A glutamate on an exposed loop, beside a patch of aromatic and aliphatic side chains, marked the site where a nanobody was modelled against a DUF4333 domain-containing protein from Nocardioides.

Target: MAFNLRGGLLRNLIGIGVAIAIGLGWWGFSTFKEKADAPDVGECVTVSGTTTDADVEEAECGGDDVLYKVTADDGDCDLESEVNYTVEVNGSDAVDLCLFWEVEPGDCIKEGTTSDEKVDCATNKGTTVAKVVSVEDSADAKCASKQEFAFANKKRDVTVCITPNV

Starting nanobody: QVQLVESGGGLVQAGGSLRLSCAASGSILSIRSMGWYRQAPGKQREVVATSGFAGMIYYADSVKGRFTISRDNDKNTVDLQMNNLKPEDTADYYCRALIRRSVLELDEYWGQGTQVTVSS

Here is the predicted structure of the unmutated complex.
């Protein structure tokens, strides 16, 4: 709809629009904006910042530093394996995401406090770095070797089999 | 609120053994990882052994073959069996854990430490 905003008509219409915006309140607008900007289920994201001030940004799946995919937007996350990302506005959760690893065999993941980090296998050996051996389409999958560990997501019915990156 | 409490430190002769234990208590949904770090006088804190995500275990080279980490998820404890102790193992030993208190709260916690002294 094209609208011609000239002269006195512009002044009156702008005044009405401003009154409507004030009536909606800043808090209601902030909640709507945050929910609209959030990544969708199935999209890959990067996670940065701290546990209390994290940022989640859309990213291309398979990127070197892109570890996570959005698995849910209702906050019903697997407590053992998923990262829960929330944005609270006015005491309510405008954004409530569950994130899980989107990985392939050969990827290396370093354990973090806010989130885990996809890292280069050759330069990241030792204490808390896992190498992905396989991704199985069952939370009850058994890894092929006794030297492997099952990183299972029961809510999404997936197991990532890992071994220390030594 | 979450607390990590270490126990089992003390004085031991070289070649001897000690078992350290760390218990996590408080409002705990789950524990993602637990491990042991140490700090000798005048040195920086270093990793000793960790039980990470999926129960994946790491040992520092200096303790491999002598120390054994074990974790009990039902009791929220992590133990460190230290065998064939050497004077260079003398340090304050600290428990560290990543603990989820609620769906939204995953944080790092440290114990107050327990002293291990290995005499020659």
């Amino acid at each position: 709809m094209a609208f011609n905003l000239r002269g006195g008509l512009l002044r009156n219409l702008i005044g009405i629009g401003v009154a409507i915006a004030i009536g909606l309140g800043w808090w209601g607008f902030s909640t709507f904006k945050e929910k609209a900007d959030a990544p969708d289920v199935g999209e890959c994201v990067t996670v940065s910042g701290t546990t209390t001030d994290a940022d989640v940004e859309e990213a291309e799946c398979g990127g070197d530093d892109v570890l996570y995919k959005v698995t849910a937007d209702d906050g019903d996350c697997d407590l053992e394996s998923e990262v829960n990302y929330t944005v609270e506005v006015n005491g309510s959760d405008a954004v409530d995401l569950c994130l899980f690893w989107e990985v392939e065999p050969g990827d290396c993941i370093k354990e973090g406090t806010t989130s885990d980090e996809k890292v280069d296998c050759a330069t990241n050996k030792g204490t808390t770095v896992a190498k992905v051996v396989s991704v199985e389409d069952s939370a009850d999958a058994k890894c092929a070797s006794k030297q492997e560990f099952a990183f299972a997501n029961k809510k999404r019915d997936v197991t990532v089999c890992i071994t220390p990156n030594v | 609120q979450v607390q990590l409490v270490e126990s089992g430190g003390g004085l031991v002769q070289a070649g001897g053994s000690l078992r350290l234990s760390c218990a996590a208590s408080g409002s705990i949904l789950s524990i993602r990882s637990m491990g042991w770090y140490r700090q000798a006088p005048g040195k920086q804190r270093e990793v000793v052994a960790t039980s990470g995500f999926a129960g994946m275990i790491y040992y520092a080279d200096s303790v491999k073959g002598r120390f054994t980490i074990s974790r009990d998820n039902d009791k929220n404890t992590v133990d460190l069996q230290m065998n064939n102790l050497k004077p260079e193992d003398t340090a304050d030993y600290y428990c560290r854990a990543l603990i989820r208190r609620s769906v939204l709260e995953l944080d790092e916690y440290w114990g107050q430490g327990t002293q291990v002294t290995v005499s020659s």

Residues are numbered sequentially along each chain, not by an antibody scheme. Every structure and binding outcome here was computed, and none was checked by experiment.

That glutamate, the target's Glu111, began with a hydrogen bond from the binder's Ser33 in CDR1, while the binder's Arg32 paired with nearby Asp116. From CDR2, Phe53 and Met56 covered the hydrophobic patch. Each round edited the best design so far, called the reference.

From what the model said, the first edit, L98Y, likely diminished binding. Leu98 in CDR3 had rested against the target's Glu111 and Thr113, and with tyrosine the complex could not be placed reliably. A rigid ring may have fitted poorly against this polar loop. The starting design remained the reference.

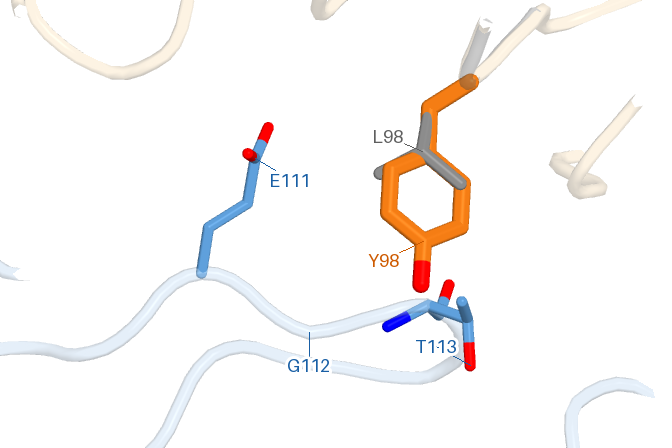
L98Y overlaid on the reference pose near Glu111, Gly112 and Thr113, with the old side chain gray, the new one orange and target residues blue. Only one of the repeated predictions is pictured each time, with dashes for its possible hydrogen bonds; the text follows the consensus of the predictions, so the two can differ.

In the next round, S33K lowered predicted binding and was dropped. Ser33 had hydrogen-bonded to the target's Glu111, and the lysine variant had no dependable pose. Lysine beside glutamate looks attractive on paper, but this position probably had room only for a short side chain.

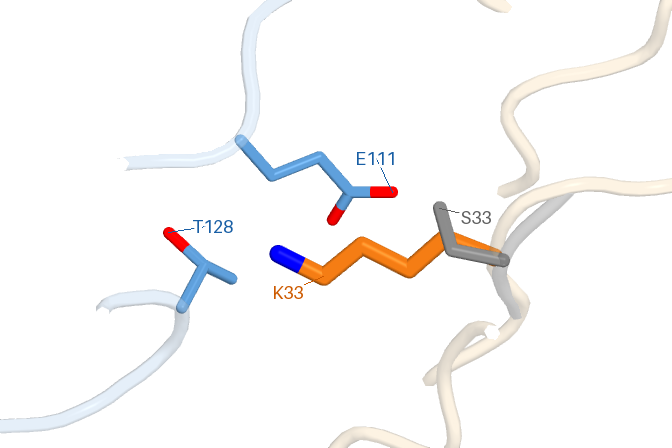
S33K overlaid on the reference pose, with the target's Glu111 and Thr128.

Binding was then computed for A54G with Y58F, both in CDR2, and the pair helped greatly. Ala54 had leaned on the target's Phe151, whereas glycine only grazed Phe149, Ala150 and Phe151. Phe58 kept the tyrosine's contacts with Gly126 and Thr127 and added Thr128. Meanwhile the binder's Phe53 gained Lys110, Asp116 and Phe151. Removing a methyl and a hydroxyl may have let the loop settle closer, though neither edit could be credited alone. Both entered the reference.

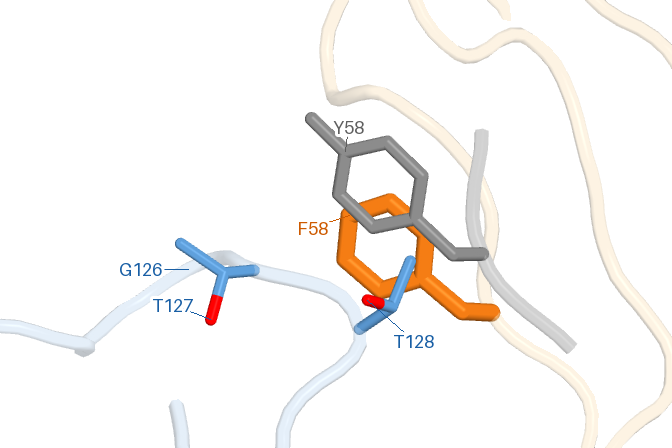
Y58F beside the target's Gly126, Thr127 and Thr128.

Were the binder to take on F58M and R100F, the predicted result would be a large loss of binding. Phe58 had lain along the target's Gly126 to Thr128, and Arg100 in CDR3 had packed against Leu79 and hydrogen-bonded to its backbone. The variant gave no trustworthy pose. Losing the flat ring, the hydrogen-bond donor or both could have been responsible, and neither edit was kept.

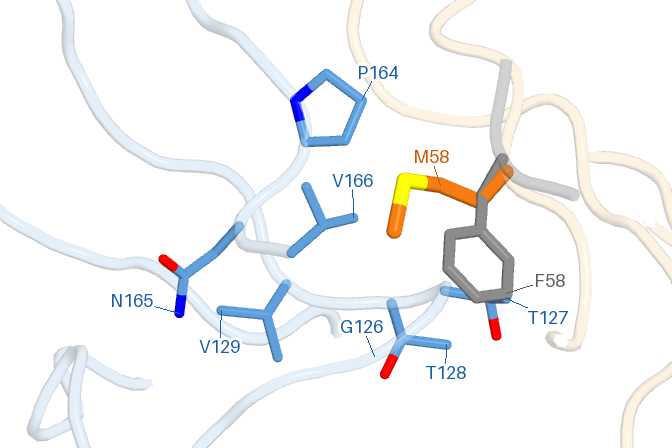
F58M with the target's Gly126 to Val129 and Pro164 to Val166.

If F53V went ahead, the reference would remain by far the better binder in the model, so phenylalanine stayed. Its ring had reached the target's Trp101, Ile109, Lys110, Glu111, Asp116, Ala130, Phe151 and Ile162. Valine held only Trp101, Glu111 and Phe151. Being hydrophobic was evidently not enough, and the smaller side chain probably left the pocket underfilled.

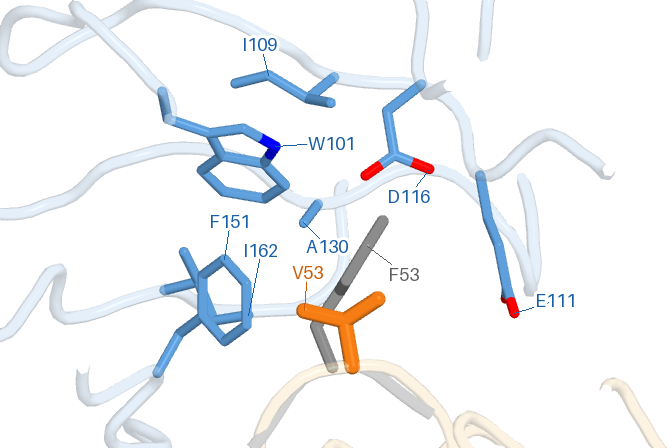
F53V among the target's Trp101, Ile109, Glu111, Asp116, Ala130, Phe151 and Ile162.

By the model's account, M56W likely weakened binding severely, and it was discarded. Met56 in CDR2 had nestled among the target's Ala130, Phe149, Ile162, Thr163 and Pro164, while tryptophan left the binder's placement uncertain. Methionine can bend to follow an uneven surface, which a broad, rigid indole presumably could not do here.

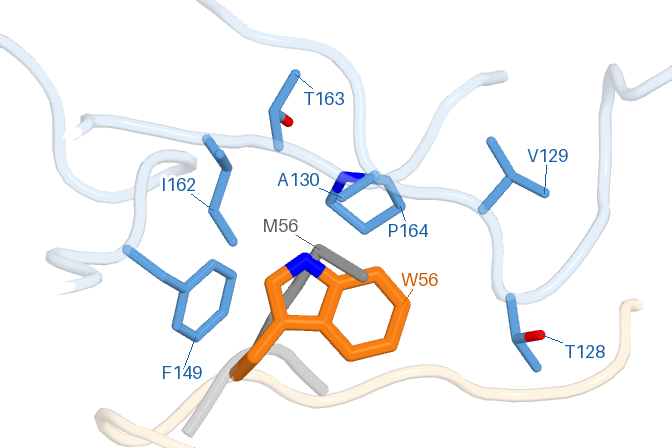
M56W overlaid on the reference pose, near the target's Ala130, Phe149 and Ile162 to Pro164.

Back in CDR3, L98R raised predicted binding. Where leucine had simply touched the target's Glu111 and Thr113, arginine formed salt bridges with Glu111 and Asp116 and hydrogen bonds to the backbone of Gly112, Thr113 and Thr114. Its flexible reach and many donors seemed to suit this acidic loop as tyrosine had not. Elsewhere, the binder's Arg32 gave up Asp116 for the backbone of Leu79 and Glu80, and Ser30 also bonded to the Leu79 backbone. The binder's Leu29 and Ile57 lost their packing against Leu79 and Phe149, respectively. Arg98 was carried forward.

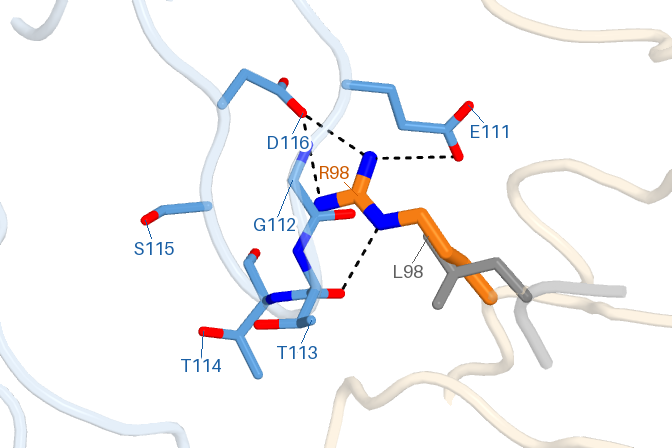
L98R along the target's loop from Glu111 to Asp116.

Binding was next modelled for R96E, which hurt it badly. Arg96 in CDR3 had made a salt bridge with the target's Glu111 and a hydrogen bond to the Gly112 backbone, but glutamate found no stable partner. The pose shifted, with the binder's Arg32 turning to Glu111 and Asp116, and both it and Ser30 losing their backbone bonds around Leu79. Replacing an attraction with a repulsion was the likely cause. The reference kept Arg96.

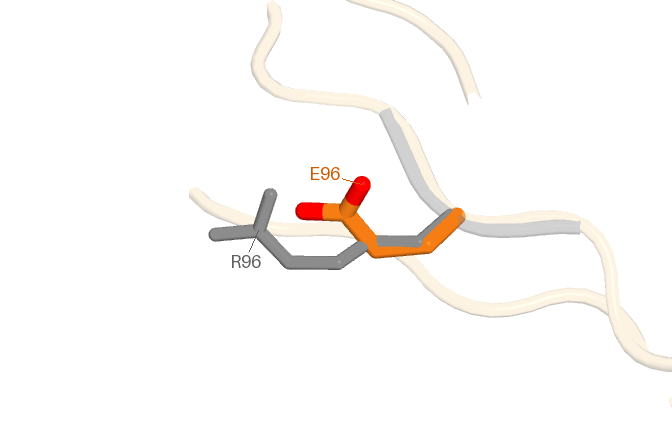
R96E with the earlier binder overlaid on the variant's pose, and no target residue near enough to draw.

Were the binder to adopt T50H and E108L, the expected result would be an improvement in binding. Thr50 in CDR2 had only brushed the target's Thr128, whereas histidine packed against it and hydrogen-bonded to Glu111. In CDR3, Leu108 sat on Thr113 as the glutamate had, but without bringing negative charge to an acidic loop. The binder's Leu104 also gained contact with Asn84, and Arg96 lost its bond to Gly112. Either edit could have supplied the benefit, and both joined the reference.

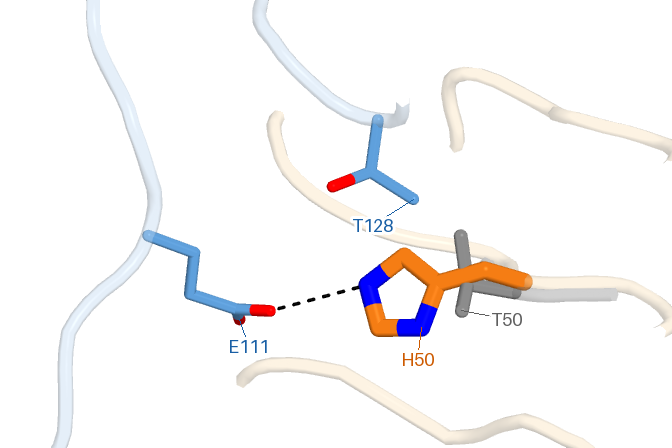
T50H beside the target's Glu111 and Thr128.

If S33Q and D107A went ahead, the reference would stay the stronger predicted binder, so both were set aside. Gln33 touched the target's Glu111 without making serine's hydrogen bond. Asp107 in CDR3 had skimmed Thr51 and Thr113, and alanine held no lasting contact. Packing was also lost between the binder's Phe53 and Ala130, Arg98 and Glu111, and Leu106 and Thr114. As with lysine, a longer side chain at 33 may have crowded the interface, although the second edit confounded that reading.

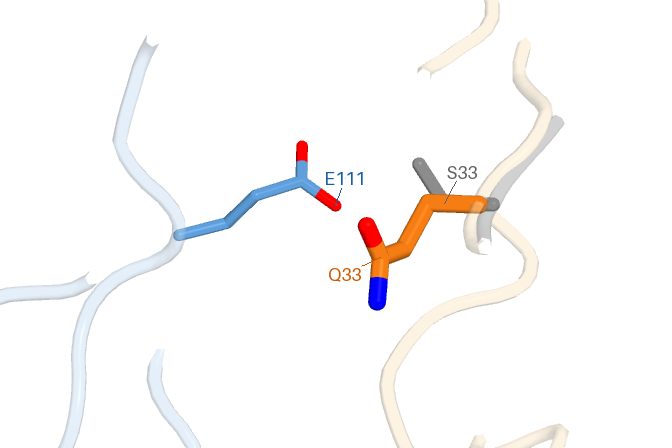
S33Q beside the target's Glu111.

According to the model, D107S likely had no real effect on binding. Aspartate had been in marginal contact with the target's Thr51 and Thr113, and serine just grazed Thr113. This position appeared to contribute little, which pointed tentatively to Gln33 as the trouble in the previous round. The reference was unchanged.

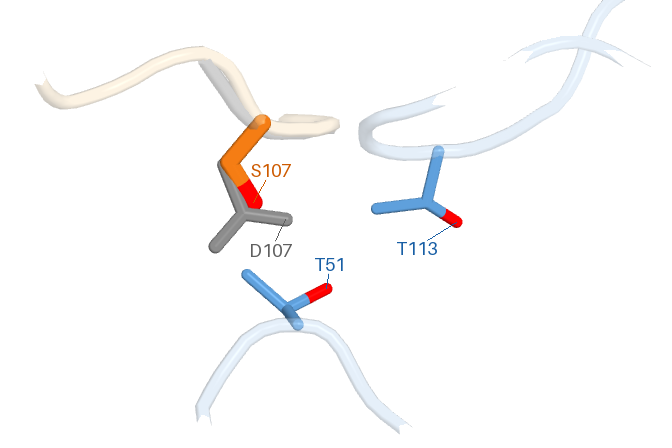
D107S near the target's Thr51 and Thr113.

In the following round, V103A kept predicted binding about steady. Val103 in CDR3 had only light contact with the target's Gly75 and Asn84 in the reference, and the alanine variant made a backbone hydrogen bond to Asn84. The side chain probably mattered little at this edge of the site. Valine was retained.

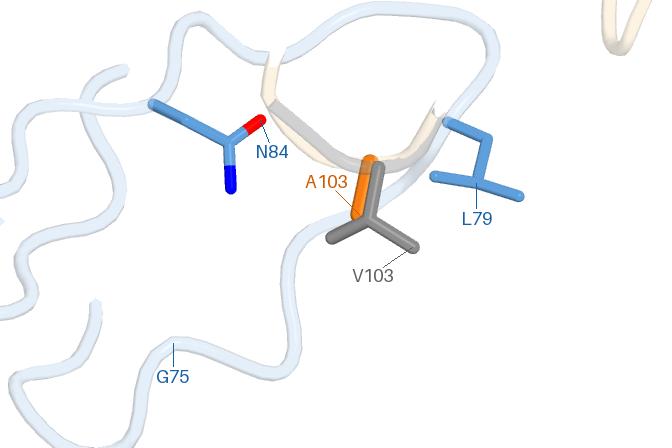
V103A with the target's Gly75, Leu79 and Asn84.

Binding was computed for F53Y with D107E, which together hurt it. Tyr53 kept most of the ring's contacts and added hydrogen bonds to the target's Asp116 and the Glu111 backbone, but lost Ile109 and Lys110. Glu107 found no consistent partner, and the binder's Arg96 lost its salt bridge to Glu111. The hydroxyl may have disturbed a snug pocket, though the glutamate could not be ruled out. New hydrogen bonds did not guarantee a better design, and the reference stood.

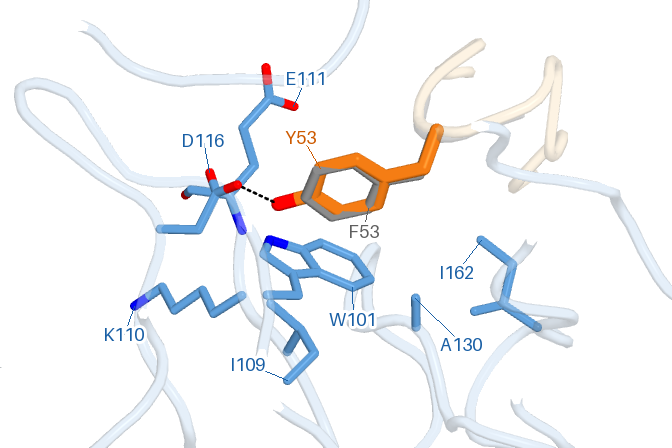
F53Y amid the target's Trp101, Ile109, Lys110, Glu111, Asp116, Ala130 and Ile162.

Were the binder to carry G54F, the model foresaw a steep loss of binding. Gly54 had passed lightly over the target's Phe149, Ala150 and Phe151, and with phenylalanine no credible pose emerged. Aromatic neighbours can make another ring tempting, but the loop apparently lacked room for one, or needed glycine's backbone freedom. Glycine stayed.

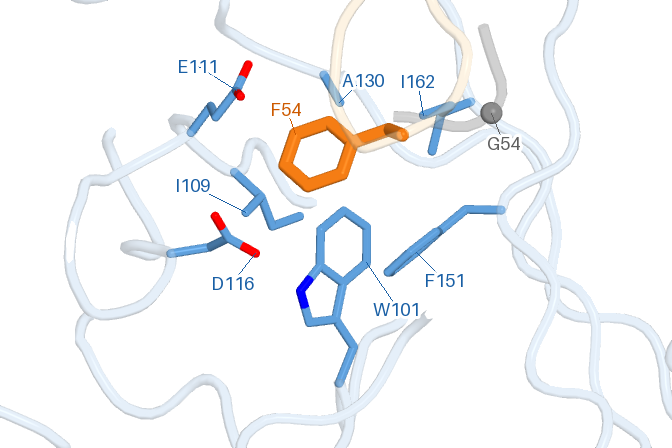
G54F near the target's Trp101, Ala130, Phe151 and Ile162.

If H50R and F58T went ahead, the reference would be much the better binder by prediction. Arg50 turned histidine's hydrogen bond with the target's Glu111 into a salt bridge and packed on Thr127 and Thr128. Thr58 gave up Gly126 and Thr128, kept Thr127 and reached Pro164. Both new residues bonded to the Thr127 backbone, and the binder's Val47 gained contact with Thr127. However, Arg96 lost its salt bridge and Leu108 left Thr113. Arginines competing for one carboxylate, or the missing ring at 58, might have explained the fall. Neither edit was kept.

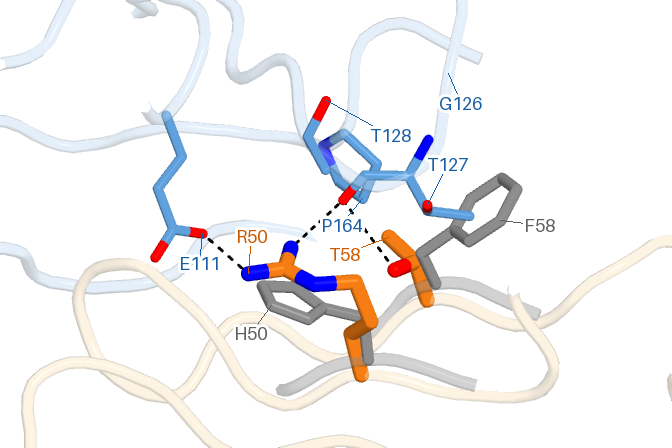
H50R and F58T with the target's Glu111, Gly126 to Thr128 and Pro164.

The best design overall carried T50H, A54G, Y58F, L98R and E108L. It was predicted to bind far better than the start, through a confidently modelled interface.

Final nanobody: QVQLVESGGGLVQAGGSLRLSCAASGSILSIRSMGWYRQAPGKQREVVAHSGFGGMIFYADSVKGRFTISRDNDKNTVDLQMNNLKPEDTADYYCRARIRRSVLELDLYWGQGTQVTVSS

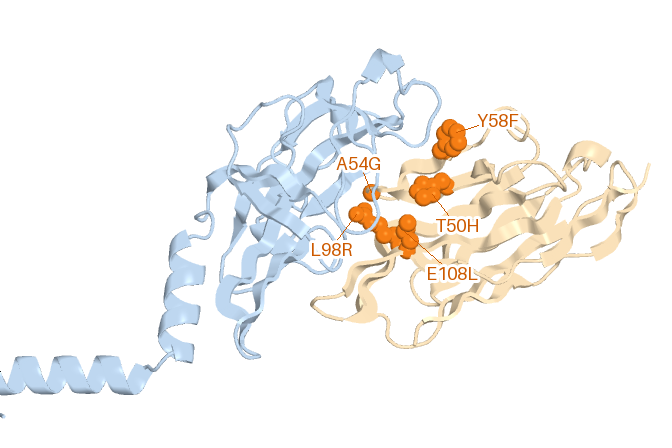
The final complex, with the target pale blue, the binder pale orange and side chains that differ from the start as orange spheres.

The predictions favored a binder that surrounded the target's Glu111 with well-placed partners: arginines at 96 and 98, a small serine at 33 and histidine at 50, which arrived together with Leu108. Arg98 also engaged Asp116 and the loop's backbone. On the hydrophobic patch around Trp101, Phe151 and Ile162, they favored the binder's Phe53 and flexible Met56, with glycine at 54 and a phenylalanine at 58 lying along Gly126 to Thr128. The binder's Ser30, Arg32 and Arg100 supplied hydrogen bonds to the backbone around the target's Leu79, while positions 103 and 107 tolerated small replacements.

The predictions argued against negative charge at 96, long side chains at 33, bulky rings at 54, 56 or 98, and a smaller residue at 53. Less certainly, since these edits came in pairs, they also discouraged tyrosine at 53, arginine at 50, and giving up the ring at 58 or the arginine at 100.